Mutations in a minibinder against a DUF1569 domain-containing protein

Target, a DUF1569 domain-containing protein from Chitinophagaceae: MDNLFEPTTADVVISRLEKIQLTTQPRWGKMNAAQMMAHCQATFEVFFGEKRLKRGLPAILFGKMAKKKLFINKPWPKNLPTAREFKIADQRDMLQEKAKLVSLIKRFSTEGYMITETIHPFFGKMSSQEWAMFAYKHLDHHLTQFGA

Starting binder, 94 residues: MSKSKRKSSAAQRREFEELIRALKRKERRLRRLLRLSKGGSSEVSEILRKALRFLQRMLKKVREAYKKGDHVDDVWKDIMRRIMSGDPDDDDDS

Structure prediction before any mutation:
């Protein structure tokens, strides 16, 4: 199963990101390309501890089951809900957001294995390998959303 | 095309039933924990009571969805929305 700790996988994801243009339209959802790139940063910011979210009661009760549902080997459904804290509604500079996202992907791919286990705010306990797989699936989902 | 068509009606029913059983197990555990908490901190009892009420509301919603013939994936989207909002009382479907 693909994961972002593999250098070739990270390079492919970055190459796909570089193909997205300012005017590329999403196949579903309301985000433009710049907003999508800002949205994708949140996963890494949570992983590196730079963005902290409280685990609410629904996550405590259902997070593990939701994780199991999402880690099956098939594409995620379109229009999955997004946390309020990760929704991007303001205007964004695509070049700036792309650079930030690429930097986070590279940092995760090279340094991420050193963080062995954390608590995801929604899914609970996650190993570094599970994070690497989740990060890939999340990026692949949004890249597919934009035809890349 | 690939949305809900990958599961037979029987597979979907089994997934609903497994979800209901899992929720009932959690309900029993919460009731036990709440009973055990009554001699201790009132904050712990209050948290457990809140969790139990939320779980019971979700169990009711899941059972109603099953009875109506809703697709189990729609139930999971609602659960995901609540997880991501952090609000147990968020009934907004979008």
């Amino acid at each position: 199963m693909d994961n972002l700790f593999e250098p070739t996988t990270a390079d492919v994801v970055i190459s796909r990101l570089e193909k997205i243009q300012l005017t590329t339209q999403p196949r579903w959802g309301k985000m433009n390309a710049a907003q999508m790139m800002a949205h994708c940063q949140a996963t890494f910011e949570v992983f590196f501890g730079e963005k902290r979210l409280k685990r609410g009661l629904p996550a405590i009760l259902f997070g593990k089951m939701a994780k199991k549902k999402l880690f099956i080997n098939k594409p995620w459904p379109k229009n999955l809900p997004t946390a309020r804290e990760f929704k991007i509604a303001d205007q964004r500079d695509m070049l700036q957001e792309k650079a930030k996202l690429v930097s986070l992907i590279k940092r995760f791919s090279t340094e991420g294995y050193m963080i062995t286990e954390t608590i995801h705010p929604f899914f609970g306990k996650m190993s570094s390998q599970e994070w690497a797989m989740f990060a890939y699936k999340h990026l692949d989902h949004h890249l597919t959303q934009f035809g890349a | 095309m690939s949305k809900s068509k990958r599961k037979s009606s029987a597979a979907q029913r089994r997934e609903f039933e497994e979800l209901i059983r899992a929720l009932k197990r959690k309900e029993r555990r919460l009731r036990r924990l709440l009973r055990l908490s009554k001699g201790g901190s009132s904050e712990v009892s209050e948290i457990l009571r809140k969790a139990l009420r939320f779980l019971q509301r979700m169990l009711k919603k899941v059972r109603e969805a099953y009875k109506k013939g809703d697709h189990v994936d729609d139930v999971w989207k609602d659960i995901m929305r609540r997880i991501m909002s952090g609000d147990p009382d968020d009934d907004d479907d979008s």

The site centered on a largely hydrophobic helical stretch of the target, from Leu57 to Leu70, bordered by loops carrying Pro81, Phe122 and Phe123. Three binder helices lay against it, and the binder's Glu15 and Asp73 formed salt bridges with target Lys69. All structures and binding outcomes described here were computed, and none was measured.

1. The first round tested K26E. Binder Lys26, in helix 1, had hydrogen-bonded to the backbone of target Leu61 and rested against Met65. Computationally, the variant bound far less favorably than the starting design. No reliable pose emerged, and the mutation was dropped. Glutamate is shorter than lysine and opposite in charge, and probably suited this greasy edge poorly.

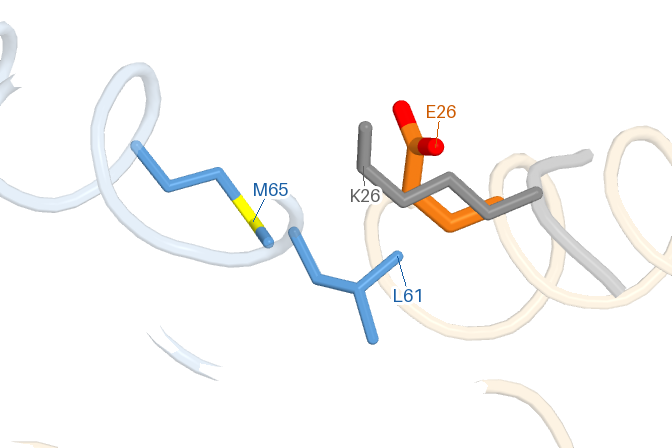
K26E beside target Leu61 and Met65, with the old side chain gray, the new one orange and target residues blue. Dashes in these pictures mark polar contacts in a single prediction; the text follows the consensus of the predictions, so the two can differ.

2. I79Y+R81E altered two helix 3 residues, which had touched target Phe62 and Pro81, respectively. Versus the starting design, the variant was predicted to be much the weaker binder. It had no dependable pose and was discarded. Tyrosine may have crowded Phe62, or the charge reversal may have been costly.

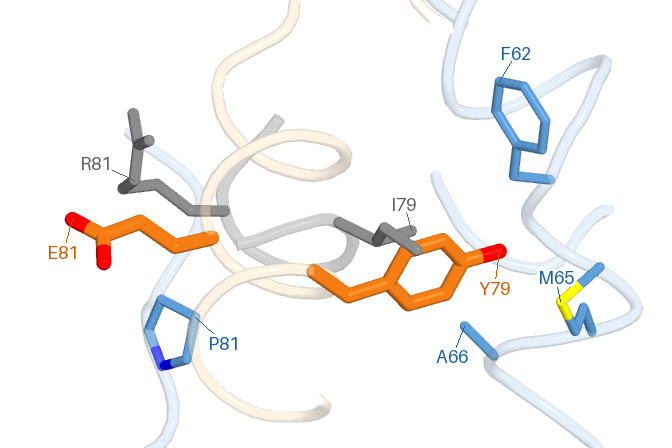
I79Y+R81E with target Phe62, Met65, Ala66 and Pro81.

3. In A51V+S85N, binder Ala51 of helix 2 had lain against target Leu57, while Ser85 had no steady contact. When the pair was introduced, predicted binding weakened sharply, and it was not kept. Val51 reached target Leu57 and Leu61, and Asn85 hydrogen-bonded to the backbone of Thr82 and Arg84. However, binder Phe54, Leu55 and Met80 lost their packing on target Leu61, Phe62 and Leu70, respectively, suggesting that the new contacts came at the expense of the central fit.

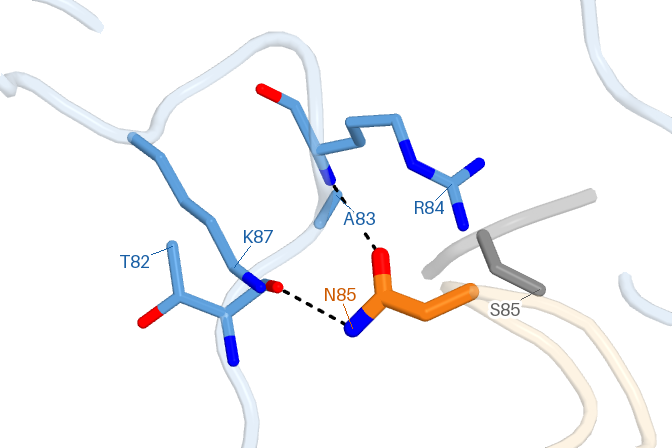
S85N with target Thr82, Ala83, Arg84 and Lys87.

4. F54M+I83Q replaced binder Phe54, which had covered target Leu57, Pro58, Leu61 and Phe62, and Ile83, which had met Pro58, Ala59, Phe62 and Phe122. With both in place, predicted binding stayed level, and the starting design was retained. The pose shifted, Met54 kept all its partners but Phe62, and Gln83 only brushed its surroundings. The contacts did not explain why this looser packing was tolerated.

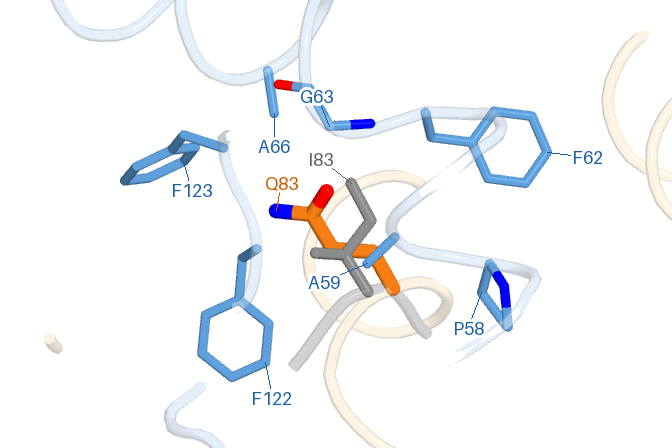
I83Q among target Pro58, Ala59, Phe62, Gly63, Ala66, Phe122 and Phe123.

5. A51L+L55V changed the helix 2 residues that had touched target Leu57 and Phe62, respectively. In the model, this variant bound very unfavorably compared with the starting design, lacked a credible pose and was set aside. As in round 3, position 51 had grown, hinting at limited room there, although neither round isolated it.

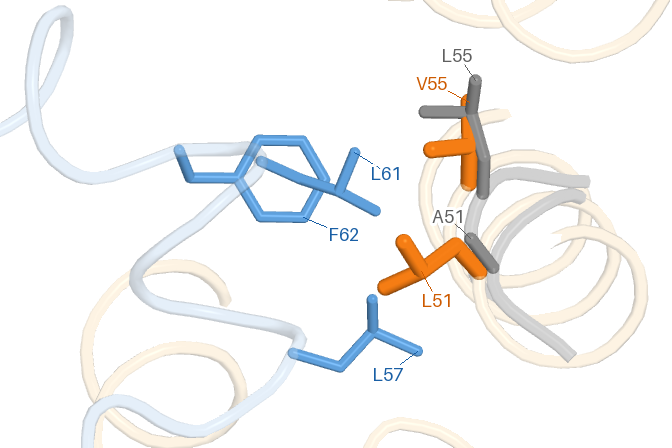
A51L+L55V laid onto the earlier design's pose, with target Leu57, Leu61 and Phe62.

6. G86F added a ring at a binder loop position that had only grazed target Gly56 and Pro58. Against the starting design, the variant was predicted to be the weaker binder and was rejected. Phe86 settled against Gly56, but a bulky group at this rim may have cost more in loop fit than that contact returned.

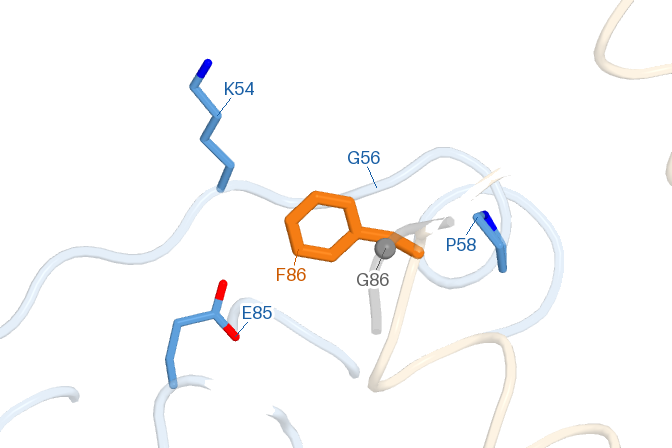
G86F near target Lys54, Gly56, Pro58 and Glu85.

7. I47R+M80F combined binder Ile47, which had no steady target contact, with Met80, which had packed against target Leu70, Pro81 and Phe123. Once these mutations were introduced, computed binding improved, and the variant became the best design so far. Arg47 remained clear of the target, whereas Phe80 met target Ala66, Lys69, Leu70, Leu80 and Pro81. The ring plausibly filled this hollow better than methionine, though a contribution from Arg47 could not be excluded.

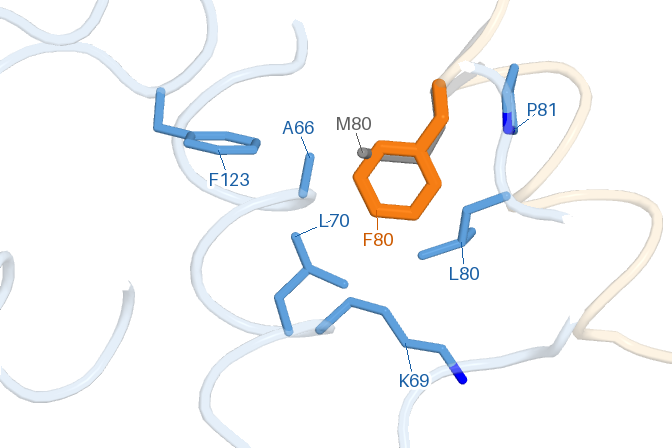
M80F among target Ala66, Lys69, Leu70, Leu80, Pro81 and Phe123.

8. F54L shortened the binder side chain lying across target Leu57, Pro58, Leu61 and Phe62. With it in place, predicted binding rose, and it was carried forward alongside I47R+M80F. Leu54 kept all four partners, and binder Ala51 now reached Leu61, so the smaller side chain probably let helix 2 seat more closely. Binder Lys26 lost its backbone hydrogen bond, which suggested that this bond alone did not explain round 1.

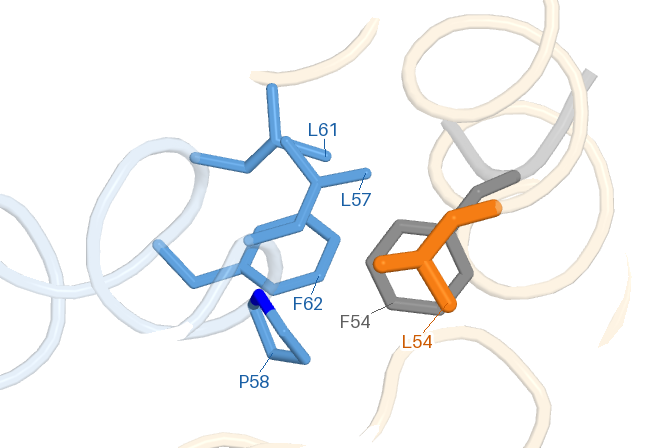
F54L against target Leu57, Pro58, Leu61 and Phe62.

9. L30I concerned a helix 1 residue that had only skimmed target Leu61. Computationally, the variant bound comparably to the best design so far and was not adopted. Ile30 was just as marginal, as might be expected of an isomer swap at the periphery.

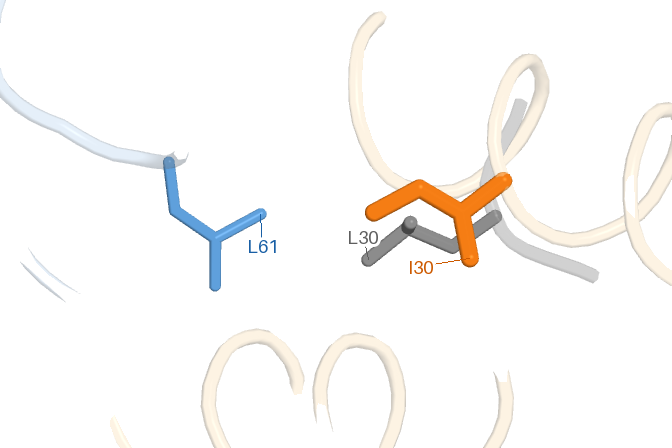
L30I near target Leu61.

10. W76F+K77M replaced binder Trp76, which had spanned target Met65, Ala66 and Lys69, and Lys77, which had hydrogen-bonded to the backbone of Lys78. Versus the best design so far, the variant was modelled as the weaker binder and was dropped. Phe76 held only Lys69, while Met77 traded the hydrogen bond for packing on target Pro77 and Leu80. Either loss could have contributed.

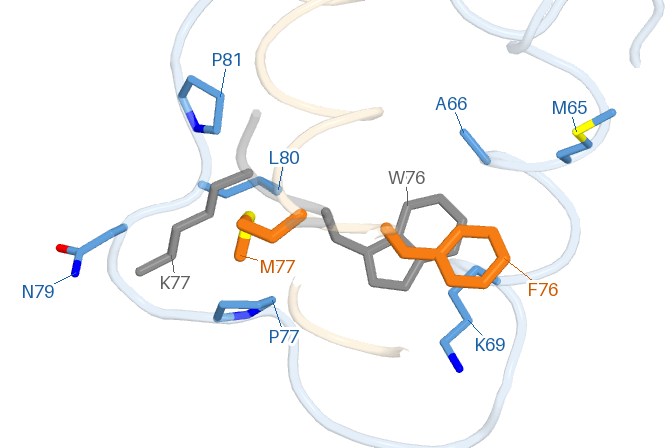
W76F+K77M with target Met65, Ala66, Lys69, Pro77, Asn79, Leu80 and Pro81.

11. L23T+L55V shortened binder Leu23, which had rested on target Phe62 and Met65, and Leu55, by then only lightly touching Leu61 and Phe62. On introducing the pair, predicted binding stayed about the same, and neither was kept. Thr23 nearly left the target and binder Ile79 lost Phe62, but Val55 packed against Leu61 and Phe62, and Lys26 regained its hydrogen bond. These changes may have balanced. The tolerance of valine here pointed toward A51L as the problem in round 5, albeit in a different background.

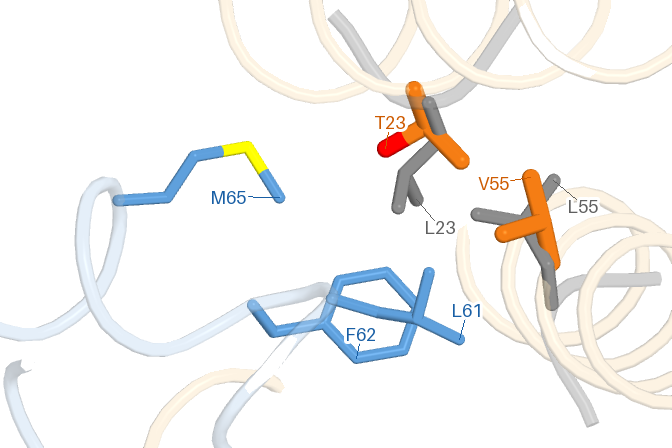
L23T+L55V with target Leu61, Phe62 and Met65.

12. A51G+R82Y altered binder Ala51, which had sat against target Leu57 and Leu61, and Arg82, which had grazed Pro58. With these mutations, computed binding held level, and the best design so far stood. Gly51 only brushed the two leucines, as Tyr82 did Pro58 and Phe62. Position 51 seemed to accept shrinking more readily than growth.

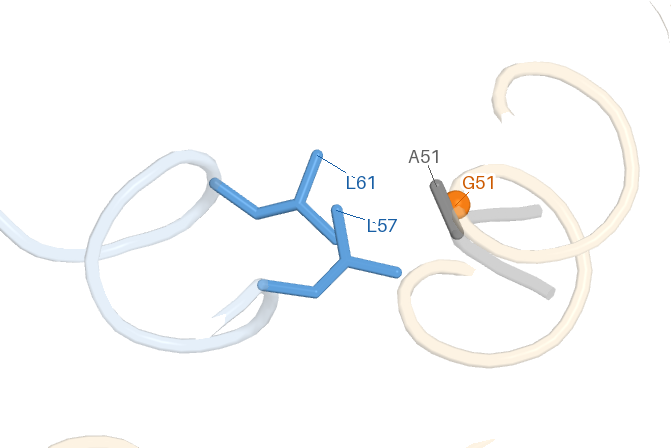
A51G beside target Leu57 and Leu61.

13. G86S returned to the binder's loop glycine near target Gly56 and Pro58. In the model, the variant bound comparably to the best design so far and was not retained. Ser86 made only glancing contact with target Glu85, and binder Lys50 picked up Leu57. Bulk, more than the loss of glycine, had therefore probably mattered in round 6.

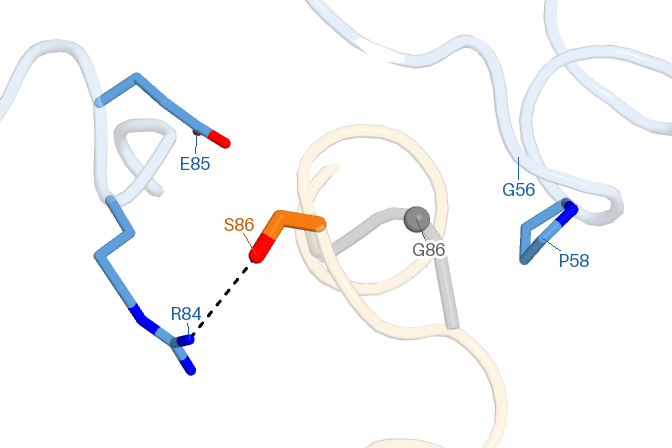
G86S near target Gly56, Pro58, Arg84 and Glu85.

14. M58I+W76F changed binder Met58, which had packed against target Phe62, and Trp76, which had covered Met65, Ala66 and Lys69. Relative to the best design so far, the variant was predicted to be a far weaker binder and was discarded. Ile58 still touched Phe62, and Phe76 again kept only Lys69. Isoleucine branches near the backbone and may have fitted poorly in helix 2, compounding the lost coverage.

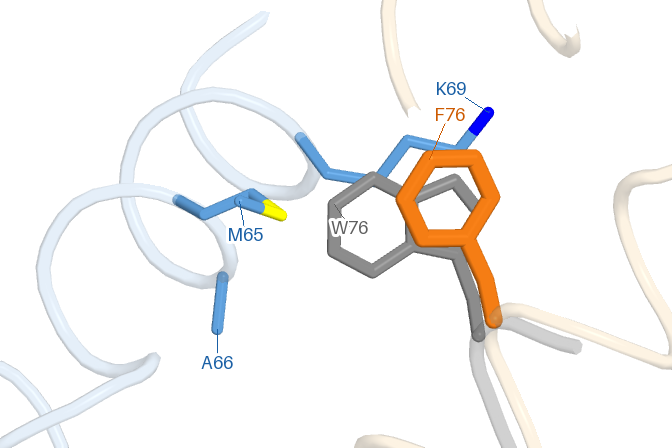
W76F with target Met65, Ala66 and Lys69.

15. A51G+W76F trimmed binder Ala51, next to target Leu57 and Leu61, together with Trp76, over Met65, Ala66 and Lys69. When both were introduced, modelled binding remained about the same, and they were not adopted. Gly51 made only faint contact, Phe76 held just Lys69, and binder Phe80 lost that lysine, but binder Leu19 and Ala22 now met target Met65. This repacking may have compensated for the smaller ring, so rounds 10 and 14 could not be attributed to W76F alone.

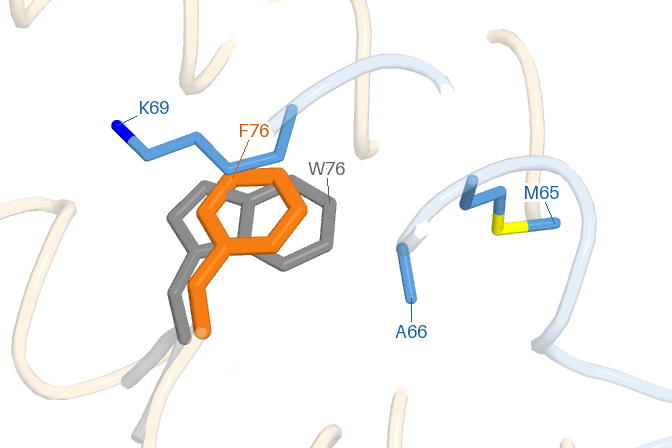
W76F beside target Met65, Ala66 and Lys69.

The best design overall came from round 8 and carried I47R+F54L+M80F. It had a confidently modelled interface and was predicted to bind far better than the starting design.

Final binder: MSKSKRKSSAAQRREFEELIRALKRKERRLRRLLRLSKGGSSEVSERLRKALRLLQRMLKKVREAYKKGDHVDDVWKDIFRRIMSGDPDDDDDS

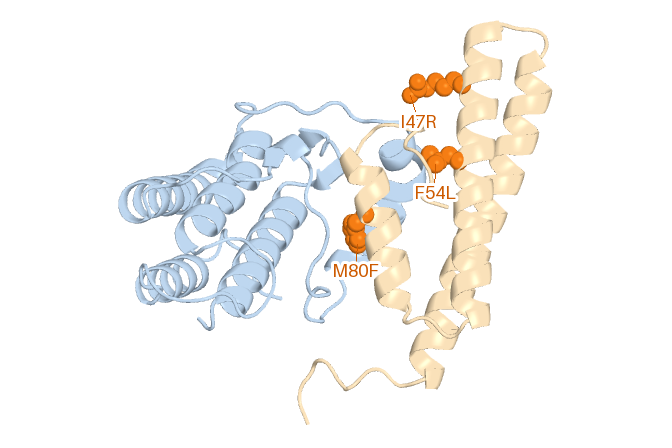
The whole final complex, with the target pale blue, the binder pale orange and side chains that differ from the start shown as orange spheres.

The predictions favored well-fitted hydrophobic side chains over added bulk. Leucine suited binder position 54, across target Leu57, Pro58, Leu61 and Phe62. Phenylalanine at 80, tested only with Arg47, occupied the hollow lined by target Ala66, Lys69, Leu70, Leu80, Pro81 and Phe123. Binder Leu23, Met58, Ile79 and Ile83 surrounded target Phe62, although polar replacements at 23 and 83 were tolerated in pairs. Binder Met84 lay against target Thr82, Ala83 and Phe122, and tryptophan remained the safer choice at 76.

Around this core, the favored design kept lysines at binder positions 26 and 77, and the acidic Glu15 and Asp73, never varied, paired with target Lys69. The predictions argued against glutamate at binder position 26 and a large ring at 86. Less certainly, since they were tested only in pairs, they also disfavored anything larger than alanine at 51, isoleucine at 58, methionine at 77 and I79Y+R81E.